User: The target is the glycosyl hydrolase family 19 domain-containing protein HI_1415 from Haemophilus influenzae: MTMMISEVTFNKIFPHAVKGVYQAISAQIEKAGCVNKMQQAMFLAQCGHESGGFIRFKENLNYSWLGLSQTFRKYFPDPLTAKKYERKPELIANRIYANRLGNGDEKSGDGWKYRGRGLIQITGKDNYAAFRKWLGRDIEPEDVAGNLDLSVKTAVWYWKCYELAELNSVEKVTRRINGGLNGIDERCKLYRALMVTDND

The starting design is a 65-residue minibinder: MTFEQRLIQALDSDDDDDSSPAATIRRIKRYLRDFERINGAGSNSPYASLLRRFLREEQRRLARQ

Structure prediction before any mutation:
């Protein structure tokens, strides 16, 4: 094992992380191209931000009607429509992801079937197909949320596919991921904390 | 909110209330132009990759009108 950030440091920074996730990351992080401490800290900071501190490996679609109207206005343009969907994650997913990311229409059920899962929330029929192809074996979408090694492997795939290990600043990685600086203060705070040595 | 949800929100919900395929295409092209100005054309980016996929999806919607 070549993880240069100790489990003690990891648990201080991510105190609510799912049990076993540090071990799953440690086993795979070099395959993501993260071979030095800076690269590993970047991987942990960014994935930690995306997963709410390694708590969430499946997206939460349990929106109120008001939340639906504010967040997905095109799909829920009026209160009556939004109220029919409120607190019904399956129906919500099938509507907001219809005809996107390789999904079929709302009736297909693809939006729910291929909802975001894993460390970096892979979403959509085409993304799951690309991951399965890269992985070289069949998996069910639910396995990505229910299997820590597979959840982490989605981030390995993502890091490799987009060559994120080659970038040398929190800002550069953040812009590459989301096109801007969404969450930059937290990502920087996490990165700096992870770069502190264990004899801190 | 996932990265995909946030992008869908930005593209399909805005202050001018124009969610037509043509308006969405213009927004996607603007976001891609802004990204490429900062990061270089052809940068290998999940953000740019997703925008290009959404662009193709919206262009197909427009062609069916």
């Amino acid at each position: 094992m070549t993880m240069m950030i100790s489990e003690v440091t990891f648990n201080k920074i991510f105190p609510h992380a799912v049990k076993g996730v540090y071990q799953a990351i440690s086993a795979q992080i070099e395959k993501a191209g993260c071979v030095n401490k800076m690269q590993q800290a970047m991987f942990l900071a960014q994935c930690g931000h995306e997963s709410g501190g390694f708590i969430r490996f499946k997206e939460n679609l349990n929106y109120s009607w008001l939340g639906l109207s504010q967040t997905f206005r095109k799909y829920f343009p009026d209160p009556l429509t939004a109220k029919k969907y409120e607190r019904k994650p399956e129906l919500i997913a099938n509507r907001i992801y219809a005809n996107r990311l390789g999904n079929g229409d709302e009736k297909s059920g693809d939006g729910w079937k291929y909802r975001g899962r894993g460390l970096i929330q892979i979403t959509g029929k085409d993304n799951y197909a690309a991951f399965r192809k890269w992985l070289g074996r069949d998996i069910e979408p639910e396995d990505v949320a229910g299997n820590l090694d597979l959840s982490v492997k989605t981030a390995v795939w993502y890091w490799k596919c987009y060559e994120l290990a080659e970038l040398n600043s929190v800002e550069k990685v953040t812009r590459r991921i989301n096109g801007g600086l969404n969450g930059i203060d937290e990502r920087c705070k996490l990165y700096r904390a992870l770069m502190v040595t264990d004899n801190d | 909110m996932t990265f995909e949800q946030r992008l869908i929100q930005a593209l399909d919900s805005d202050d001018d209330d124009d969610s037509s395929p043509a308006a969405t295409i213009r927004r996607i092209k603007r976001y891609l132009r802004d990204f490429e100005r900062i990061n270089g054309a052809g940068s290998n980016s999940p953000y740019a990759s997703l925008l290009r996929r959404f662009l193709r999806e919206e262009q197909r919607r427009l062609a069916r009108q």

How does it sit on the target?

Advisor: All structures and binding outcomes here are computed, not measured. The binder's first helix sets Q5 against target E59, Y63 and F72, and I8 against target Y75, Y97 and R100. Its second helix touches target R175 and G179. Its third begins with P46 among target Y158, Y162, R176 and I177, then runs past target R100 and L101.

User: Call the best design so far the incumbent. Is predicted binding increased, decreased or unchanged by Q5L+S45I+P46L?

Advisor: Decreased. The substitutions remove Q5's means of hydrogen bonding to target E59 and Y63, and alter S45 and P46, which both rest on target R176. The variant cannot be placed reliably, so its contacts are unknown, and no single substitution can be blamed.

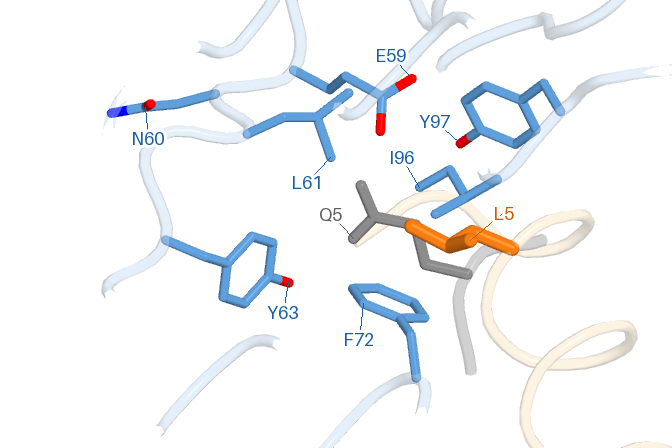
Q5L near target E59, Y63 and F72, with the old side chain gray, the new one orange and target residues blue. Here and below, any dashes link polar atoms that lie close in one sampled model; the description keeps to bonds found in a majority of the models.

User: Can the S49D variant out-bind the incumbent?

Advisor: Yes, it is predicted to. In the third helix, S49 only grazes target Y162, whereas D49 packs against it and forms a hydrogen bond. The carboxylate probably reaches the tyrosine hydroxyl better than serine does. S49D is carried forward.

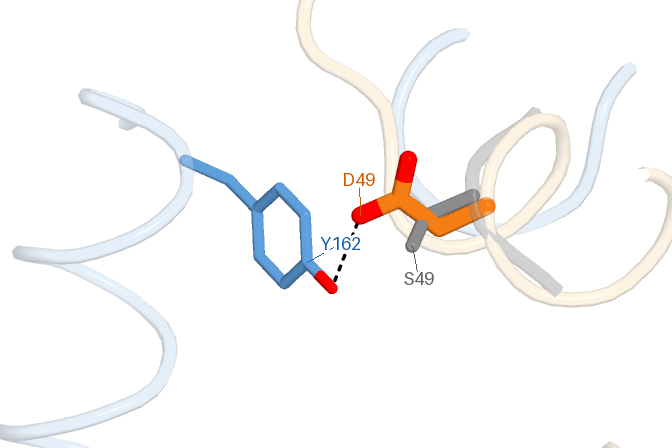
S49D beside target Y162.

User: True or false: relative to the incumbent, I8M+T24I+R53D would favor binding.

Advisor: False; predicted binding is about the same. M8 keeps target Y75 and Y97 but trades F72 and R100 for I96, while I24 brushes target K74. Binder position 53 exchanges a hydrogen bond to target N127 for one to the L101 backbone, and brings its new negative charge near target D126. Gains and losses may cancel.

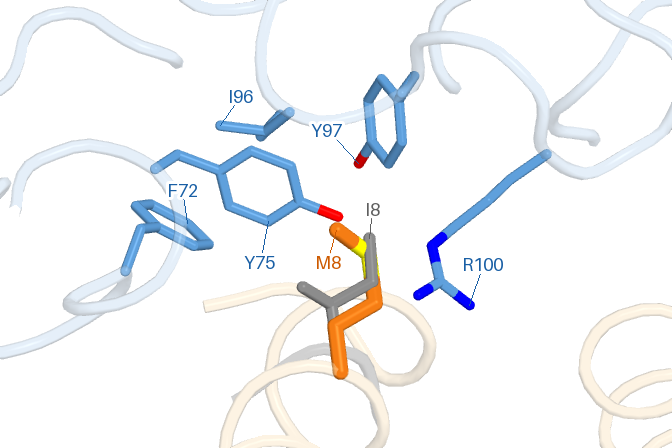
I8M among target F72, Y75, I96, Y97 and R100.

User: Does Q5V+S13E+D14W improve binding, or is it a liability?

Advisor: It's a severe predicted liability, leaving no dependable pose. Valine cannot make Q5's hydrogen bonds, and tryptophan cannot keep the salt bridge from loop residue D14 to target R73, which S13 also skims. Either loss might contribute.

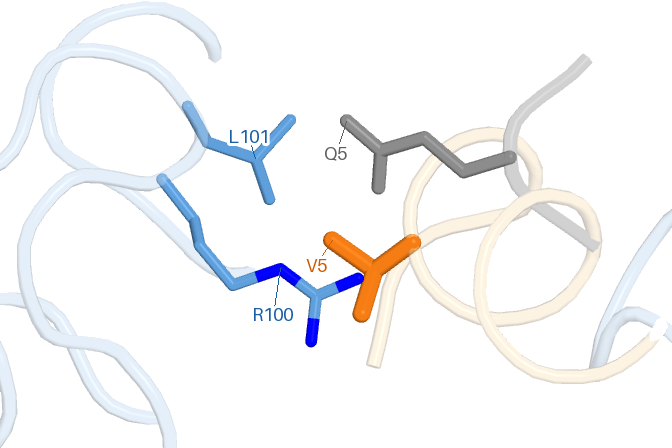
Q5V near target R100 and L101, with the old binder laid onto the new pose.

User: Is the variant with R53D alone a tighter or a looser binder than the incumbent?

Advisor: Neither; modelled affinity roughly matches. This third-helix position again gives up target N127 to lie against L101 and hydrogen bond to its backbone. Despite the charge reversal, the exchange appears even.

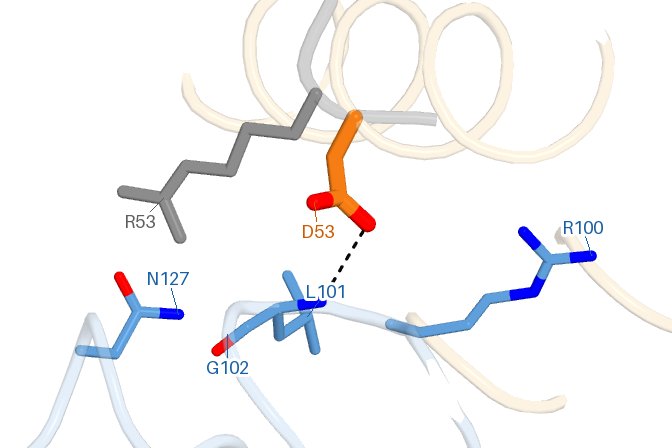
R53D near target L101, G102 and N127.

User: Does P46E strengthen binding?

Advisor: No, predicted binding gets far weaker, and no reliable pose emerges. P46 nestles among target Y158, Y162, R176 and I177. Glutamate probably suits this largely nonpolar pocket poorly because its charge is costly to bury, and it also lacks proline's rigidity at the start of the helix.

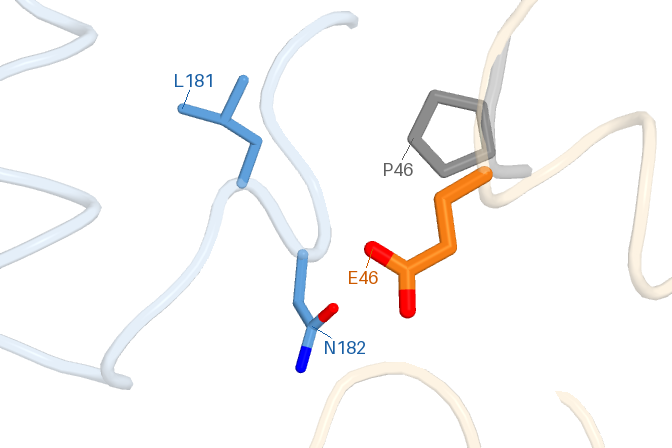
P46E near target L181 and N182, with the old binder superposed on the new pose.

User: Classify the effect of T24I+N44P+L50M on binding as increased, decreased or unchanged.

Advisor: Increased, by a large predicted margin. In the loop before the third helix, P44 loses asparagine's hydrogen bond to target C161, but keeps its Y162 contact and backbone bond to R176 and adds packing on E163. Proline may also stiffen the loop. M50 settles against target L101, which L50 hardly reaches, and I24 in the second helix grazes target K74 and R100. Elsewhere, binder D12 gains a salt bridge to target R100. All three substitutions are kept, their shares unresolved.

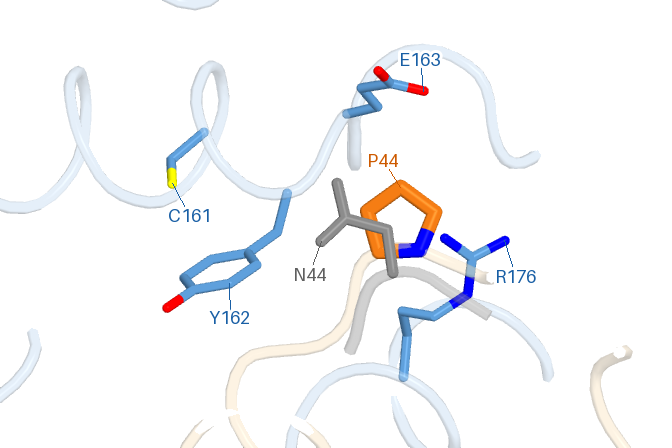
N44P beside target C161, Y162, E163 and R176.

User: Can F3L+D16G+D17G out-bind the incumbent?

Advisor: No, it is predicted to fall short. L3 still meets target N178, but G17 loses the salt bridge to target R73, which both glycines only skim. Binder D12 also loses its bridge to target K74. Reduced charge pairing and a floppier loop are plausible causes, though F3L may contribute.

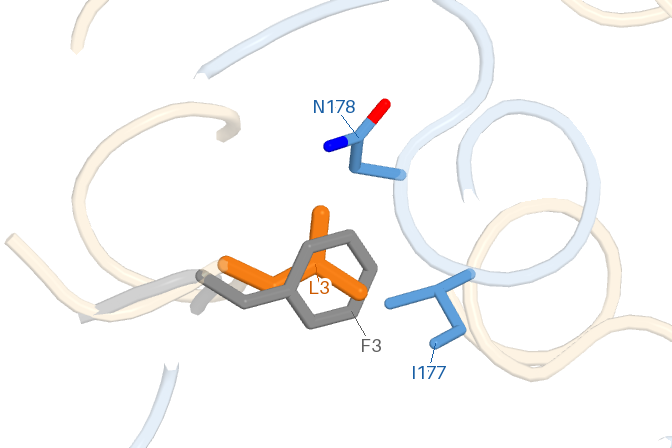
F3L beside target I177 and N178.

User: True or false: I8M+S13H+F54Y would favor binding over the incumbent.

Advisor: False; binding is expected to be essentially unaffected. M8 spreads from target Y97 to F72, Y75, I96 and R100, H13 leans more fully on target R73, and Y54 keeps phenylalanine's partners. Losses elsewhere, including binder E4's hydrogen bond to target T123, may offset the extra packing.

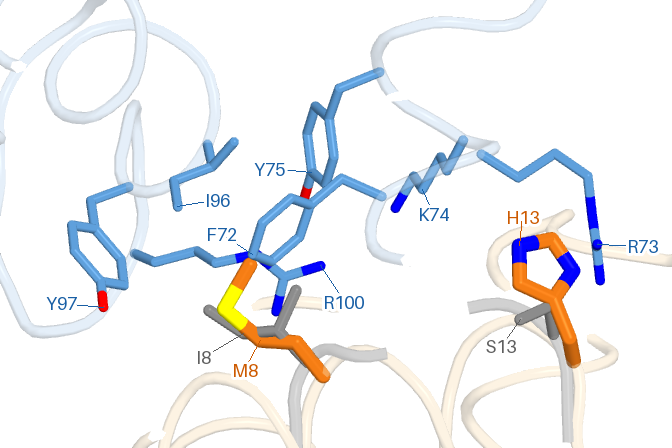
I8M and S13H near target F72, R73, Y75 and Y97.

User: Does Q9T+F35E+S43Y improve binding, or is it a liability?

Advisor: It's a major liability in the prediction, with no trustworthy pose. In the incumbent, Q9 hydrogen bonds to the backbone of target T71, while F35 and S43 both lie against target R176. Losing one ring and inserting another could disrupt that packing, and threonine is less suited to a helix, but these effects aren't separated.

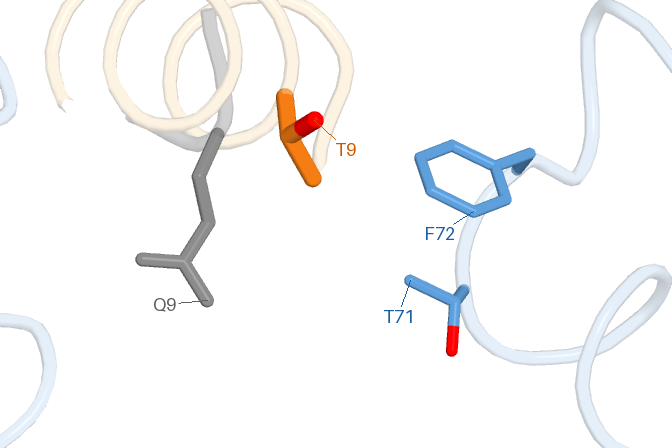
Q9T near target T71 and F72, with the old binder laid onto the new pose.

User: Does F54Y alone give a tighter or a looser binder?

Advisor: Neither; computed affinity stays near the incumbent's. Either ring at this third-helix position rests on target R100 and L101, and the added hydroxyl finds no hydrogen-bond partner on the target.

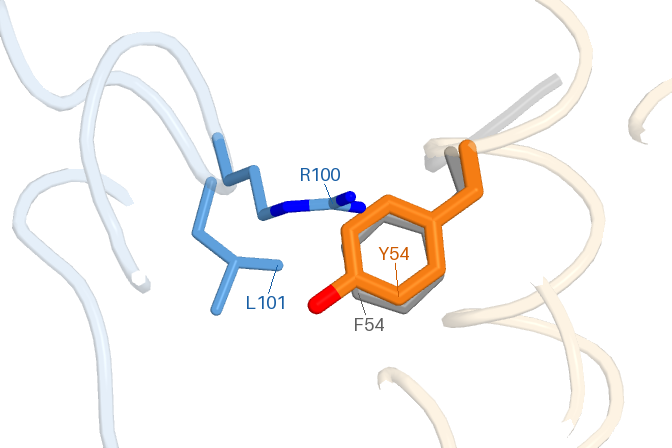
F54Y against target R100 and L101.

User: Does E4A+Q9S+S43A strengthen binding?

Advisor: Yes, it strengthens predicted binding. In the first helix, A4 gives up glutamate's hydrogen bond to target T123 but packs against both T123 and Y97, and S9 preserves the bond to target T71's backbone. In the loop, A43 stays on target R176. Small side chains may hold these contacts with less cost in shedding water or losing mobility. All three enter the incumbent, and none can be credited alone.

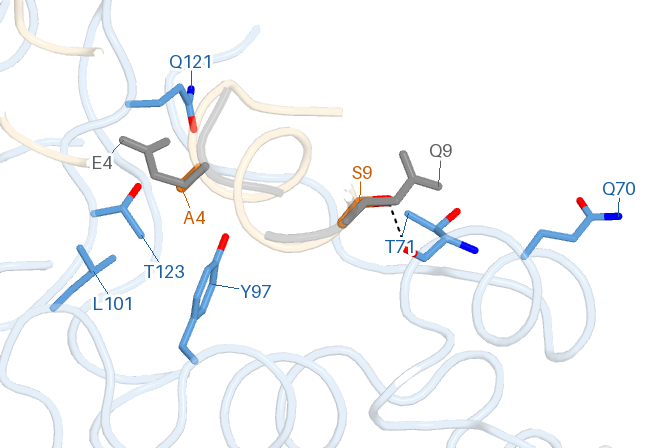
E4A and Q9S near target T71, Y97 and T123.

User: Is binding increased, decreased or unchanged by D12L+N39Y+R53H?

Advisor: Sharply decreased, by prediction. Y39 gains a hydrogen bond to target R175, and H53 bonds to target D126 in place of N127. However, L12 loses the salt bridge to target R100 and the contact with K74, and binder D17 loses its bridge to target R73. The lost charge pairs may outweigh the new bonds.

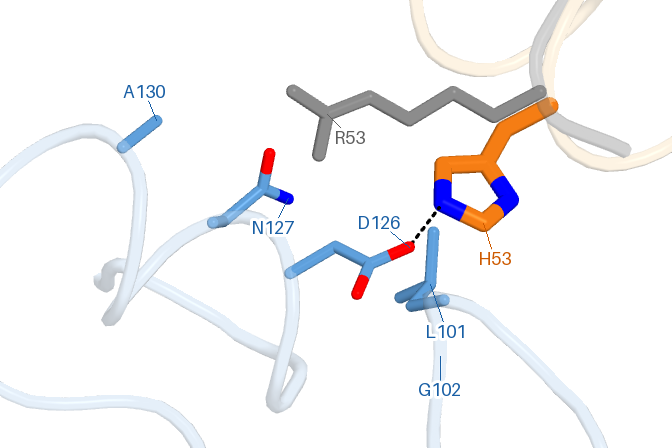
R53H near target L101, D126 and N127.

User: Can Q5A+I8M+S19T out-bind the incumbent?

Advisor: No, the prediction is a tie. A5 loses the hydrogen bonds to target E59 and Y63 and sits against F72 and Y97. M8 trades target F72 for R100, and T19 stays on target K74. Q5's bonds thus look dispensable here, so the setbacks involving Q5L and Q5V may reflect their branched shapes or the accompanying substitutions.

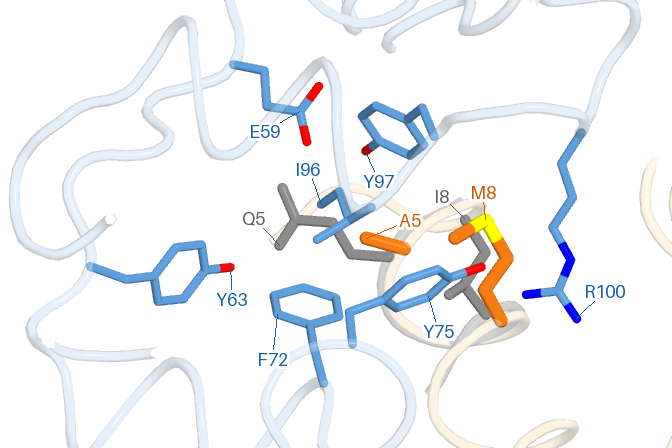
Q5A and I8M near target E59, Y63, F72, Y97 and R100.

User: True or false: on the present incumbent, F54Y would favor binding.

Advisor: False; it is predicted to disfavor binding slightly. The ring still lies on target R100 and L101, so local contacts don't explain the dip. The binder's first helix does lose some packing against target Y63, T71 and F72.

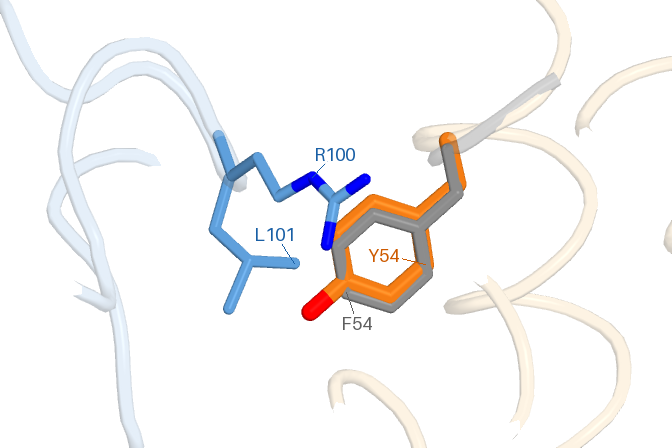
F54Y beside target R100 and L101.

User: Does T2S+S9Q+M50A improve binding, or is it a liability?

Advisor: Neither; it's modelled as neutral. Near the binder's N-terminus, S2 replaces packing on target E59 and Q121 with a hydrogen bond to E59. Q9 touches target T71 without serine's hydrogen bond, and A50 no longer reaches target L101. Methionine's contact is apparently either modest in value or compensated here.

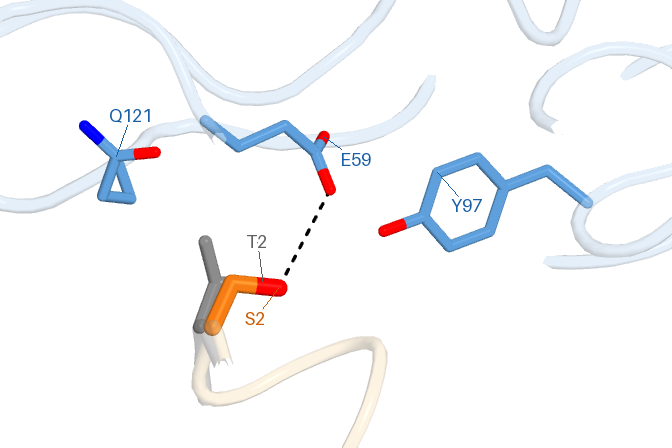
T2S near target E59, Y97 and Q121.

User: Relative to the incumbent, is F3L+D12L+F54Y a tighter or a looser binder?

Advisor: Far looser, as predicted, and its placement is uncertain. F3 ordinarily meets target N178, and D12 pairs with target R100, which leucine cannot do. Since F54Y alone costs little, suspicion falls on D12L, F3L or the combination.

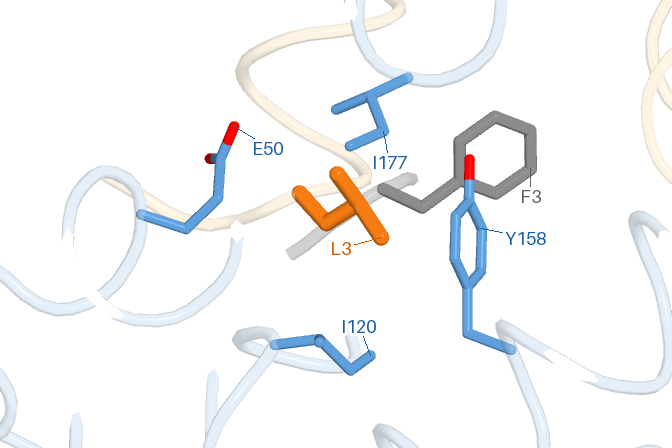
F3L near target E50, I120, Y158 and I177, with the old binder superposed on the new pose.

User: Which design is best overall?

Advisor: The one carrying E4A+Q9S+T24I+S43A+N44P+S49D+L50M. It is predicted to bind far better than the start, with a confidently modelled interface: MTFAQRLISALDSDDDDDSSPAAIIRRIKRYLRDFERINGAGAPSPYADMLRRFLREEQRRLARQ

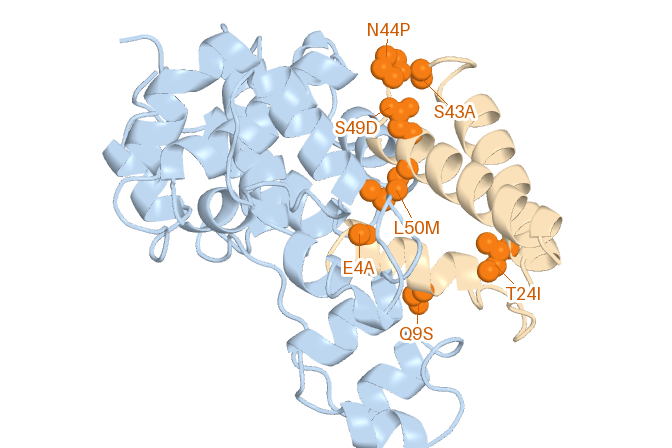
The final complex, with the target pale blue, the binder pale orange and side chains that differ from the start as orange spheres.

User: What does this target want from a binder?

Advisor: The predictions favor compact residues around target Y162 and R176. The clearest evidence supports proline at binder position 46 and a hydrogen-bonding aspartate at 49. Binder P44, A43 and M50 belong to favorable combinations, as do I24 and the small first-helix residues A4 and S9. Along the target's basic R73, K74 and R100, the predictions favor keeping binder D12 and D17, with F54 lying on target R100 and L101.

Binder position 8 appears to accept isoleucine or methionine, and 53 accepts arginine or aspartate, while tyrosine at 54 adds nothing. The predictions argue against glutamate at 46 and, less certainly because the substitutions come in groups, against removing the acidic residues that face the basic patch, replacing F3 or F35, or putting leucine or valine at position 5.